# Mutating a minibinder against secondary thiamine-phosphate synthase

The target is a bacterial secondary thiamine-phosphate synthase enzyme, and the starting design is a 63-residue minibinder. All structures and binding effects here are computed, not measured.

Target sequence: MTASTVDLHLFPKAGCDLIDITDQVKQAVKNNHAHQGVVHVFSPHTTTAIRINENDPGLLKDFKDNLARTIPTTADYAHNKIDPRQNARAHLASLLYGASESIPVNDGQLTLGQWQSIFFIDFDGGRSEGRHVIINIMAA

Starting design: MKKVSKEELLKLLKSGKYFIFSQTVEDENGKKYTLWEAFEKIKDENGKEVEGKPSELVVEEDQ

The predicted pose of the binder on its target:
Amino acid sequence: MTASTVDLHLFPKAGCDLIDITDQVKQAVKNNHAHQGVVHVFSPHTTTAIRINENDPGLLKDFKDNLARTIPTTADYAHNKIDPRQNARAHLASLLYGASESIPVNDGQLTLGQWQSIFFIDFDGGRSEGRHVIINIMAA
Amino acid sequence: MKKVSKEELLKLLKSGKYFIFSQTVEDENGKKYTLWEAFEKIKDENGKEVEGKPSELVVEEDQ
């Protein structure tokens, strides 16, 4: 078994931006000749998440609407008192949804179900430096 | 291979027209360096965003 690390560089739109990175992860698997093992997809940012679900525009809208209900914009957040970015909601969302997903690789293929896409989610997009995703390939 | 400055690399990223990958690789002497690749975002006949032809990039460093 070998380990390879690929960085994917992104420039998410301002606000909440869900980016389907499935094809990019598949390309990394193919380029690194991974046949059997695991891919670990990780976002090293405190205001982002990696999640797997269906890429349906209605569902993505529902996610954003639910985020506003679950983590209200009108609440008073202690973190906002010390951070000029005023992005406590983005940190809370990142804590709730998580920074990584692991996907098995069998016979050179990600074992995603028919309706599963890999999303990079930026809860505080439009950063001037952009964002990156770390794709770790642990396979033979 | 196309030489780009760090500033040009950031402009490519901000354009939204490319998927940009980097990977640490070793030469035959064990020296590590960063390989950069940019894939143009293109649309297939169904309007789905897919990867076009890759371009290897050499990111220029200031002295």
């Amino acid at each position: 078994m070998t380990a390879s690390t690929v960085d994917l560089h992104l420039f998410p739109k301002a606000g909440c931006d869900l980016i389907d990175i499935t094809d990019q992860v598949k390309q990394a698997v193919k380029n690194n000749h991974a046949h059997q093992g695991v891919v670990h997809v990780f976002s090293p940012h405190t205001t982002t998440a990696i999640r797997i679900n269906e890429n349906d525009p209605g569902l993505l809208k529902d996610f954003k609407d639910n985020l506003a209900r679950t983590i209200p914009t009108t609440a008073d957040y202690a973190h906002n008192k010390i951070d000029p970015r005023q992005n406590a909601r983005a940190h809370l969302a990142s804590l709730l949804y998580g920074a990584s997903e692991s996907i098995p690789v069998n016979d050179g293929q990600l074992t995603l179900g028919q309706w599963q896409s890999i999303f990079f989610i930026d809860f505080d997009g439009g950063r001037s430096e952009g964002r990156h995703v770390i794709i770790n390939i642990m396979a033979a | 291979m196309k030489k780009v400055s760090k500033e040009e690399l950031l402009k490519l990223l901000k354009s939204g027209k490319y998927f940009i990958f980097s990977q640490t690789v070793e030469d035959e002497n064990g020296k590590k360096y960063t390989l950069w690749e940019a894939f143009e975002k293109i649309k297939d006949e169904n309007g789905k965003e897919v990867e076009g032809k890759p371009s290897e990039l050499v990111v220029e460093e200031d002295q």

The binder's first strand pairs with a target strand, with backbone hydrogen bonds from Ile20 to target His9 and from Ser22 to target Asp7. On one side of this pairing, binder Leu13, Lys14 and Trp36 cover target His9, Leu10 and Phe11. On the other, binder Phe19, Phe21 and Gln23 meet target Val6, Leu8 and the helix bearing Gln24 and Asn32. This design is the first lead.

## 1. L13V/K14L/F19Y

L13V/K14L/F19Y is a far poorer predicted binder than the starting design. In the lead, first-helix residues Leu13 and Lys14 rest against target Phe11, while Phe19 meets target Gln24. The variant cannot be placed reliably, so its contacts are unknown, and no single mutation can be blamed.

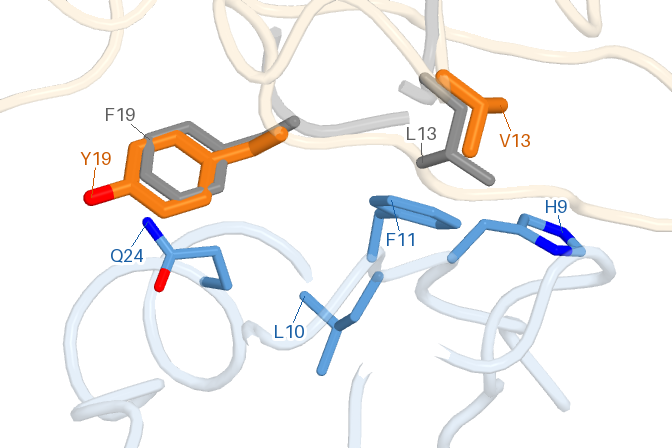
L13V and F19Y are laid onto the earlier design's pose, with old side chains gray, new ones orange, and target His9, Leu10, Phe11 and Gln24 blue. Throughout, dashed lines are the polar contacts of just the one model drawn; only those that persist from model to model count as bonds in the text.

## 2. S22R

S22R is predicted to impair binding severely. Besides pairing with target Asp7, Ser22 hydrogen-bonds to target His9. The arginine variant has no dependable placement; its long side chain may not fit where the strands meet.

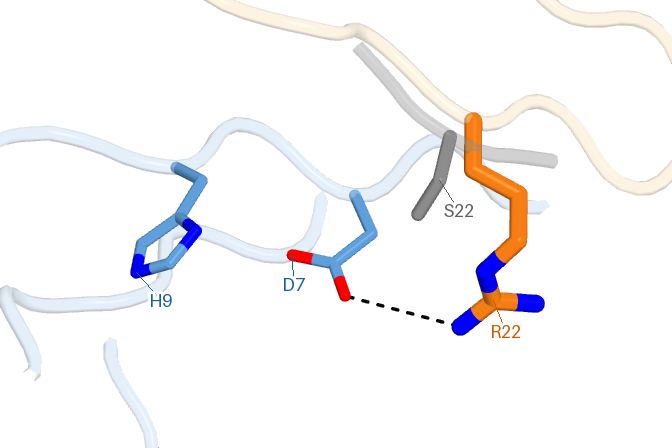
S22R is shown with target Asp7 and His9.

## 3. S22A

By the model, S22A is much less likely to bind. Its position on the target is again uncertain. Alanine adds no bulk but removes the hydroxyl, so both mutations here suggest that serine's short hydrogen-bonding side chain matters beside target His9.

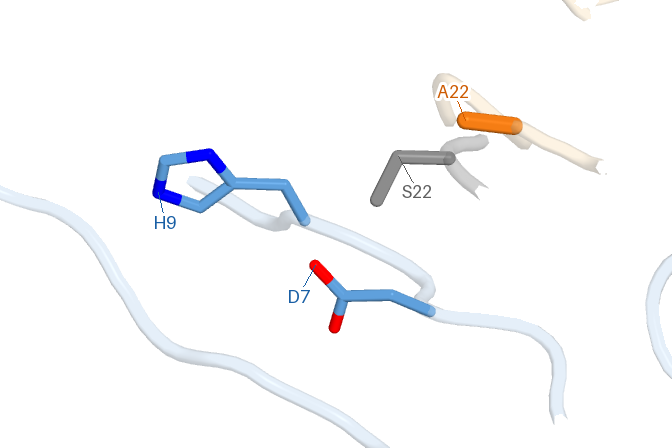
S22A appears beside target Asp7 and His9.

## 4. L13S

L13S gives a poorer predicted binder. Leu13 spans target His9, Leu10 and Phe11, whereas the serine variant settles into no clear arrangement. A small polar side chain probably covers this largely nonpolar patch less well.

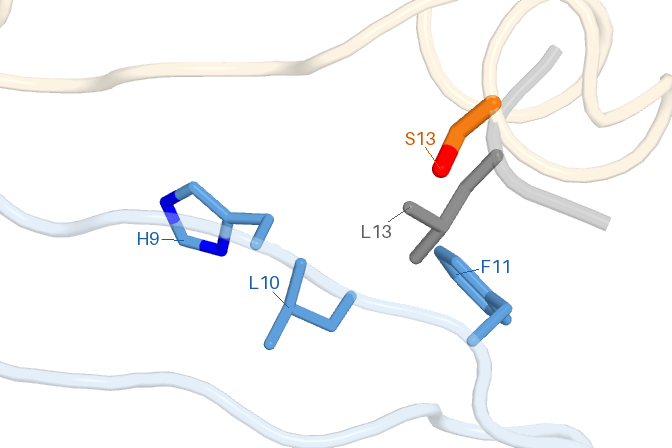
L13S is shown with target His9, Leu10 and Phe11.

## 5. L13Y/I20S/K48Q

Predicted binding falls sharply with L13Y/I20S/K48Q. The mutations alter Leu13 and Ile20, both neighbours of target His9, and remove the charge that lets loop residue Lys48 form a salt bridge with target Asp23. The resulting complex is too uncertain to interpret, and the effects cannot be separated.

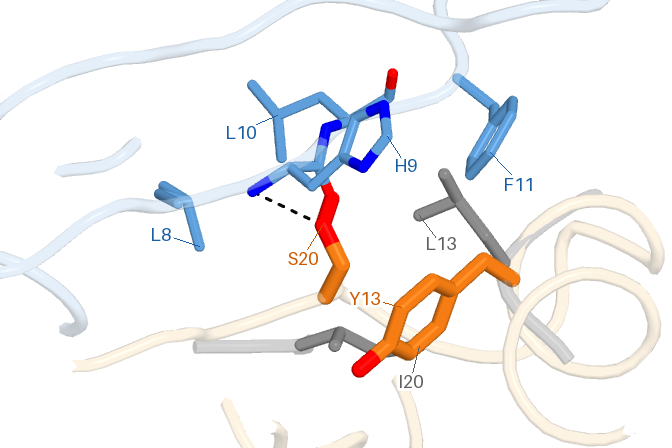
I20S and L13Y appear with target Leu8, His9, Leu10 and Phe11.

## 6. L10H/I20L/K48Y

L10H/I20L/K48Y is predicted to impair binding. In the current lead, first-helix Leu10 grazes target Ser128, Ile20 lies against target His9, and Lys48 pairs with target Asp23. Losing isoleucine's strand-favoring branched shape could contribute, but there is no trustworthy placement to check this against.

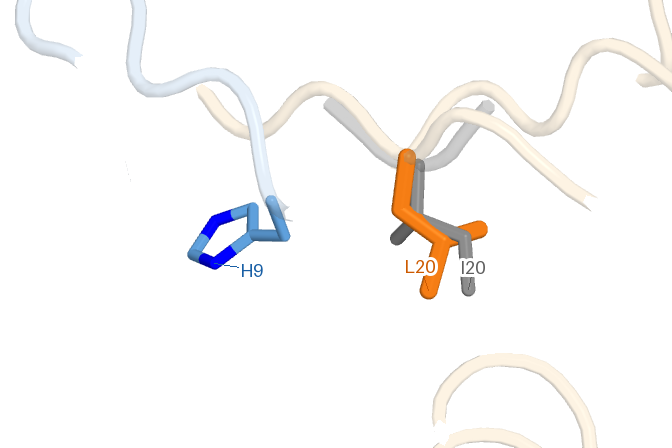
I20L is shown next to target His9.

## 7. L13A/T34R/F39Y

L13A/T34R/F39Y leaves predicted binding about unchanged, so the starting design remains the lead. Ala13 keeps target Phe11 but gives up His9 and Leu10. Previously unengaged positions on the binder's second strand now take part: Arg34 forms a salt bridge with target Asp7, and Tyr39 meets target Gln27 and hydrogen-bonds to Asn31. These gains may offset the smaller side chain at position 13.

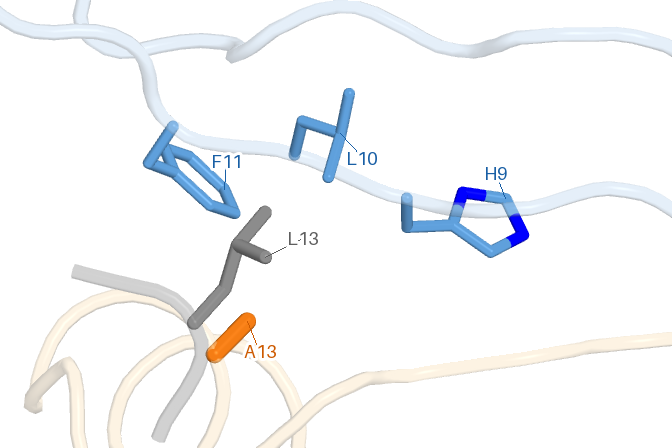
L13A appears with target His9, Leu10 and Phe11.

## 8. T34R/F39W/G52L

T34R/F39W/G52L is a far better predicted binder and becomes the current lead. None of the replaced residues touched the target consistently. Now Arg34 pairs with target Asp7, Trp39 lies against target Gln27 and Asn31, and third-strand Leu52 meets target Asp23 and Gln24.

Binder Phe19 also gains target Leu8, and Phe21 gains target Gln27 and Ala28, although some contacts disappear, including the Lys48 salt bridge. Charge pairing and broader coverage of the target helix plausibly explain the gain, but no mutation can be credited alone.

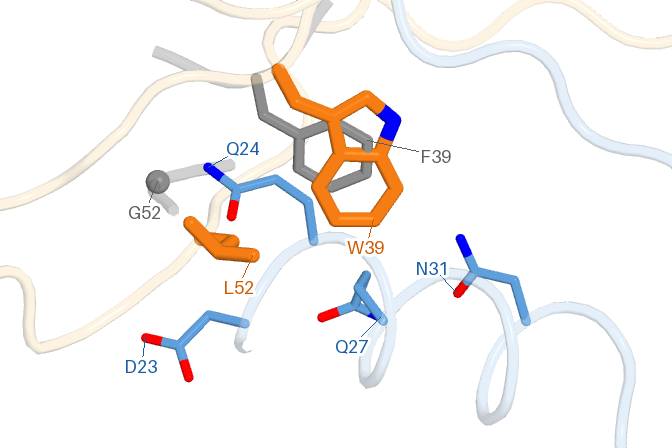
F39W and G52L are shown with target Asp23, Gln24, Gln27 and Asn31.

## 9. L10K

Added to the new lead, L10K makes binding less likely, by the model. Binder Leu10 touches target Glu129, while lysine meets target Phe11 instead. Binder Leu13 loses target His9 and Leu10, suggesting that the mutation disturbs how the first helix sits.

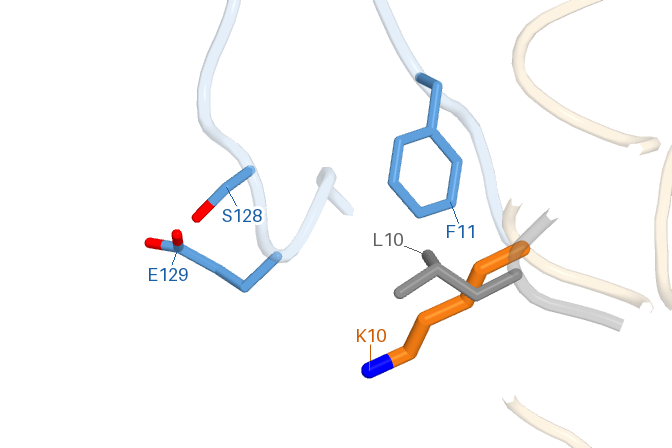
L10K appears with target Phe11, Ser128 and Glu129.

## 10. K41Y

K41Y is predicted to impair binding. Lys41, on the second strand, only brushes target Gln24. Tyrosine hydrogen-bonds to that residue, but binder Leu52 loses contact with it, so the new bond may come at the cost of more useful packing.

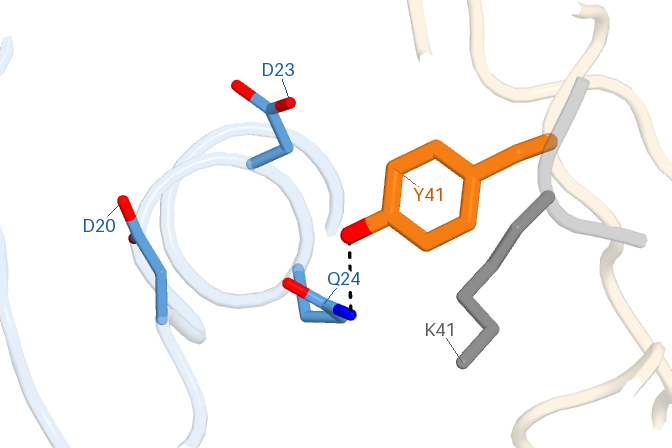
K41Y is shown with target Asp20, Asp23 and Gln24.

## 11. L13M

With L13M, the design is a poorer predicted binder. Methionine retains target His9 and Phe11 but loses target Leu10. Both side chains are hydrophobic, so leucine's branched shape seems to suit this patch better.

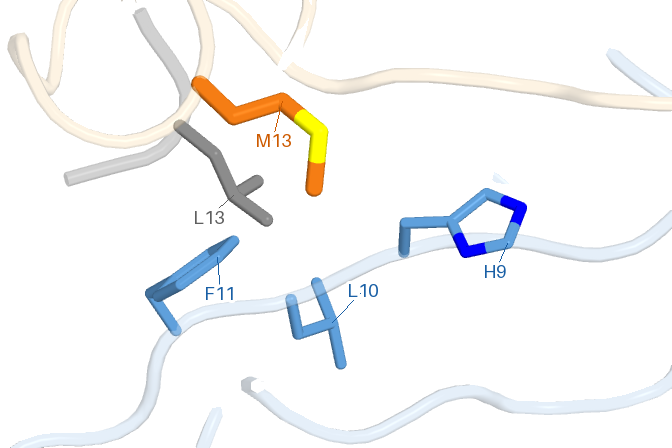
L13M appears beside target His9, Leu10 and Phe11.

## 12. K14R/I20V/E49R

The model rates K14R/I20V/E49R less likely to bind. Arg14 keeps target Phe11 and adds a hydrogen bond to the backbone of target Ser128, while Val20 preserves the contacts with target His9. In a binder loop, Arg49 loses glutamate's faint touch on target Gln24, and Leu52 also parts from that residue. These mixed changes do not identify a cause.

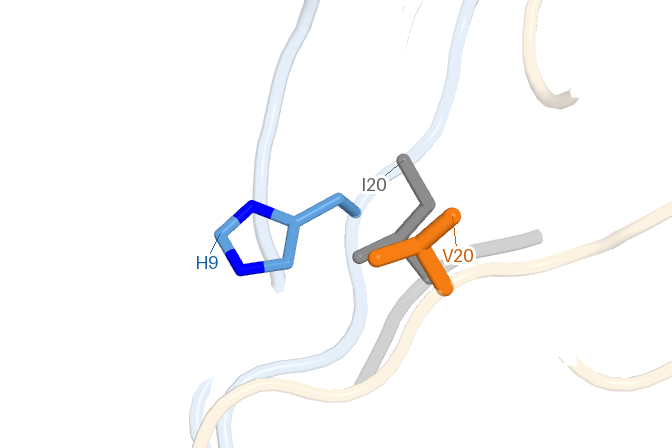
I20V is shown with target His9.

## 13. W36H

W36H greatly impairs predicted binding. Trp36 reaches from the second strand to target His9, a contact the smaller histidine does not maintain. Binder Leu13 and Ile20 also lose their packing against His9, which suggests that the large indole ring supports the whole cluster.

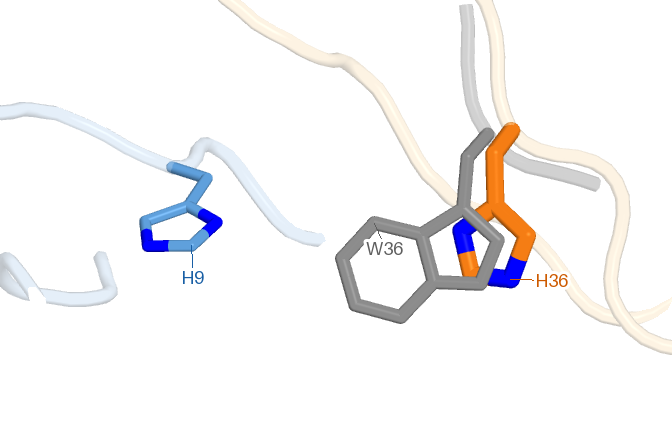
W36H appears next to target His9.

## 14. F21I

F21I yields a much poorer predicted binder. Phe21 bridges Val6 and Leu8 on the target strand and Gln24, Gln27 and Ala28 on the target helix. Isoleucine keeps only the strand contacts, apparently lacking the ring's reach.

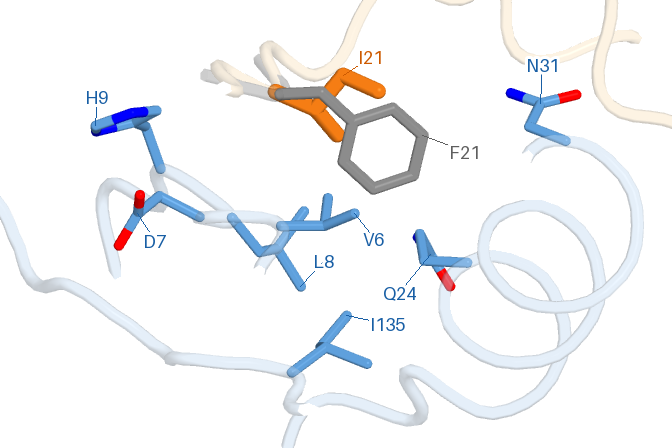
F21I is shown among target Val6, Asp7, Leu8, His9, Gln24, Asn31 and Ile135.

## 15. E49I

E49I is predicted to improve binding and is carried into the current lead. This loop position merely trades a glancing contact with target Gln24 for one with target Asp23, so the contacts do not explain the gain. Removing a negative charge near Asp23 might help, although the variant containing E49R also removed it and fared worse, with other mutations present.

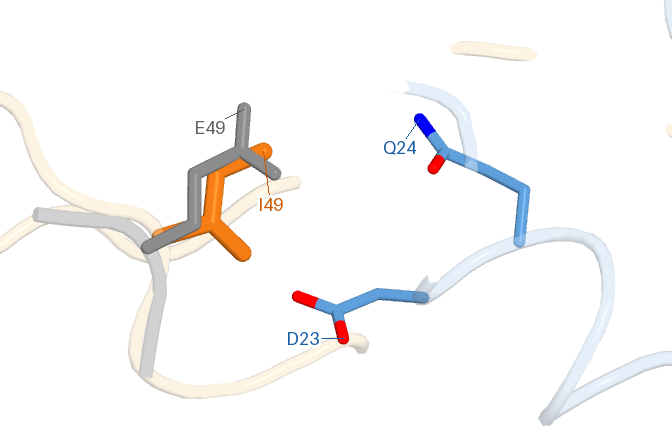
E49I appears with target Asp23 and Gln24.

## 16. L10K

On the lead carrying Ile49, L10K is far less likely to bind, by the model. Binder Leu10 skims target Ser128, whereas lysine finds no lasting partner. As in variant 9, binder Leu13 loses target His9 and Leu10, again pointing to an indirect effect on helix seating.

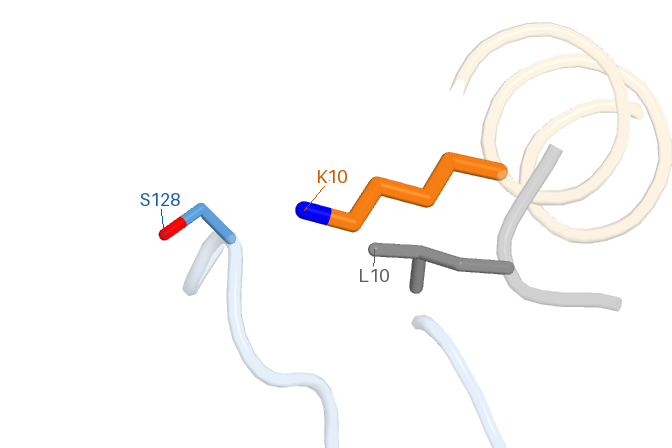
L10K is shown with target Ser128.

## The final design

The best design overall is variant 15, which carries T34R/F39W/E49I/G52L. It is a far better predicted binder than the start, and its interface is modelled with confidence.

Final sequence: MKKVSKEELLKLLKSGKYFIFSQTVEDENGKKYRLWEAWEKIKDENGKIVELKPSELVVEEDQ

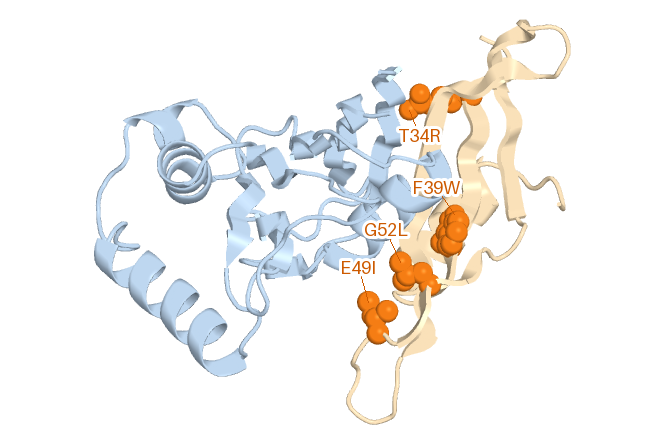
The whole final complex is shown with the target pale blue, the binder pale orange, and side chains that differ from the start as orange spheres.

## What this target wants

The predictions favor a binder strand paired with target Asp7 and His9, with isoleucine at binder position 20 and a small hydrogen-bonding serine at 22. Around target His9 and Phe11, they favor branched, hydrophobic Leu13 and large, aromatic Trp36, with binder Leu10 apparently supporting the helix. On the other face, the ring of binder Phe21 links the target's strand and helix, flanked by Phe19 and Gln23.

Beyond this core, the favored additions come as a set: positively charged Arg34 opposite target Asp7, with bulky Trp39 and nonpolar Leu52 along the target helix. Isoleucine is also preferred to glutamate at binder position 49.

The predictions argue against shrinking the binder's aromatics at 21 and 36, replacing Ser22, or placing serine or methionine at 13, lysine at 10 or tyrosine at 41. An extra hydrogen bond at the rim need not improve predicted binding when existing packing is lost with it.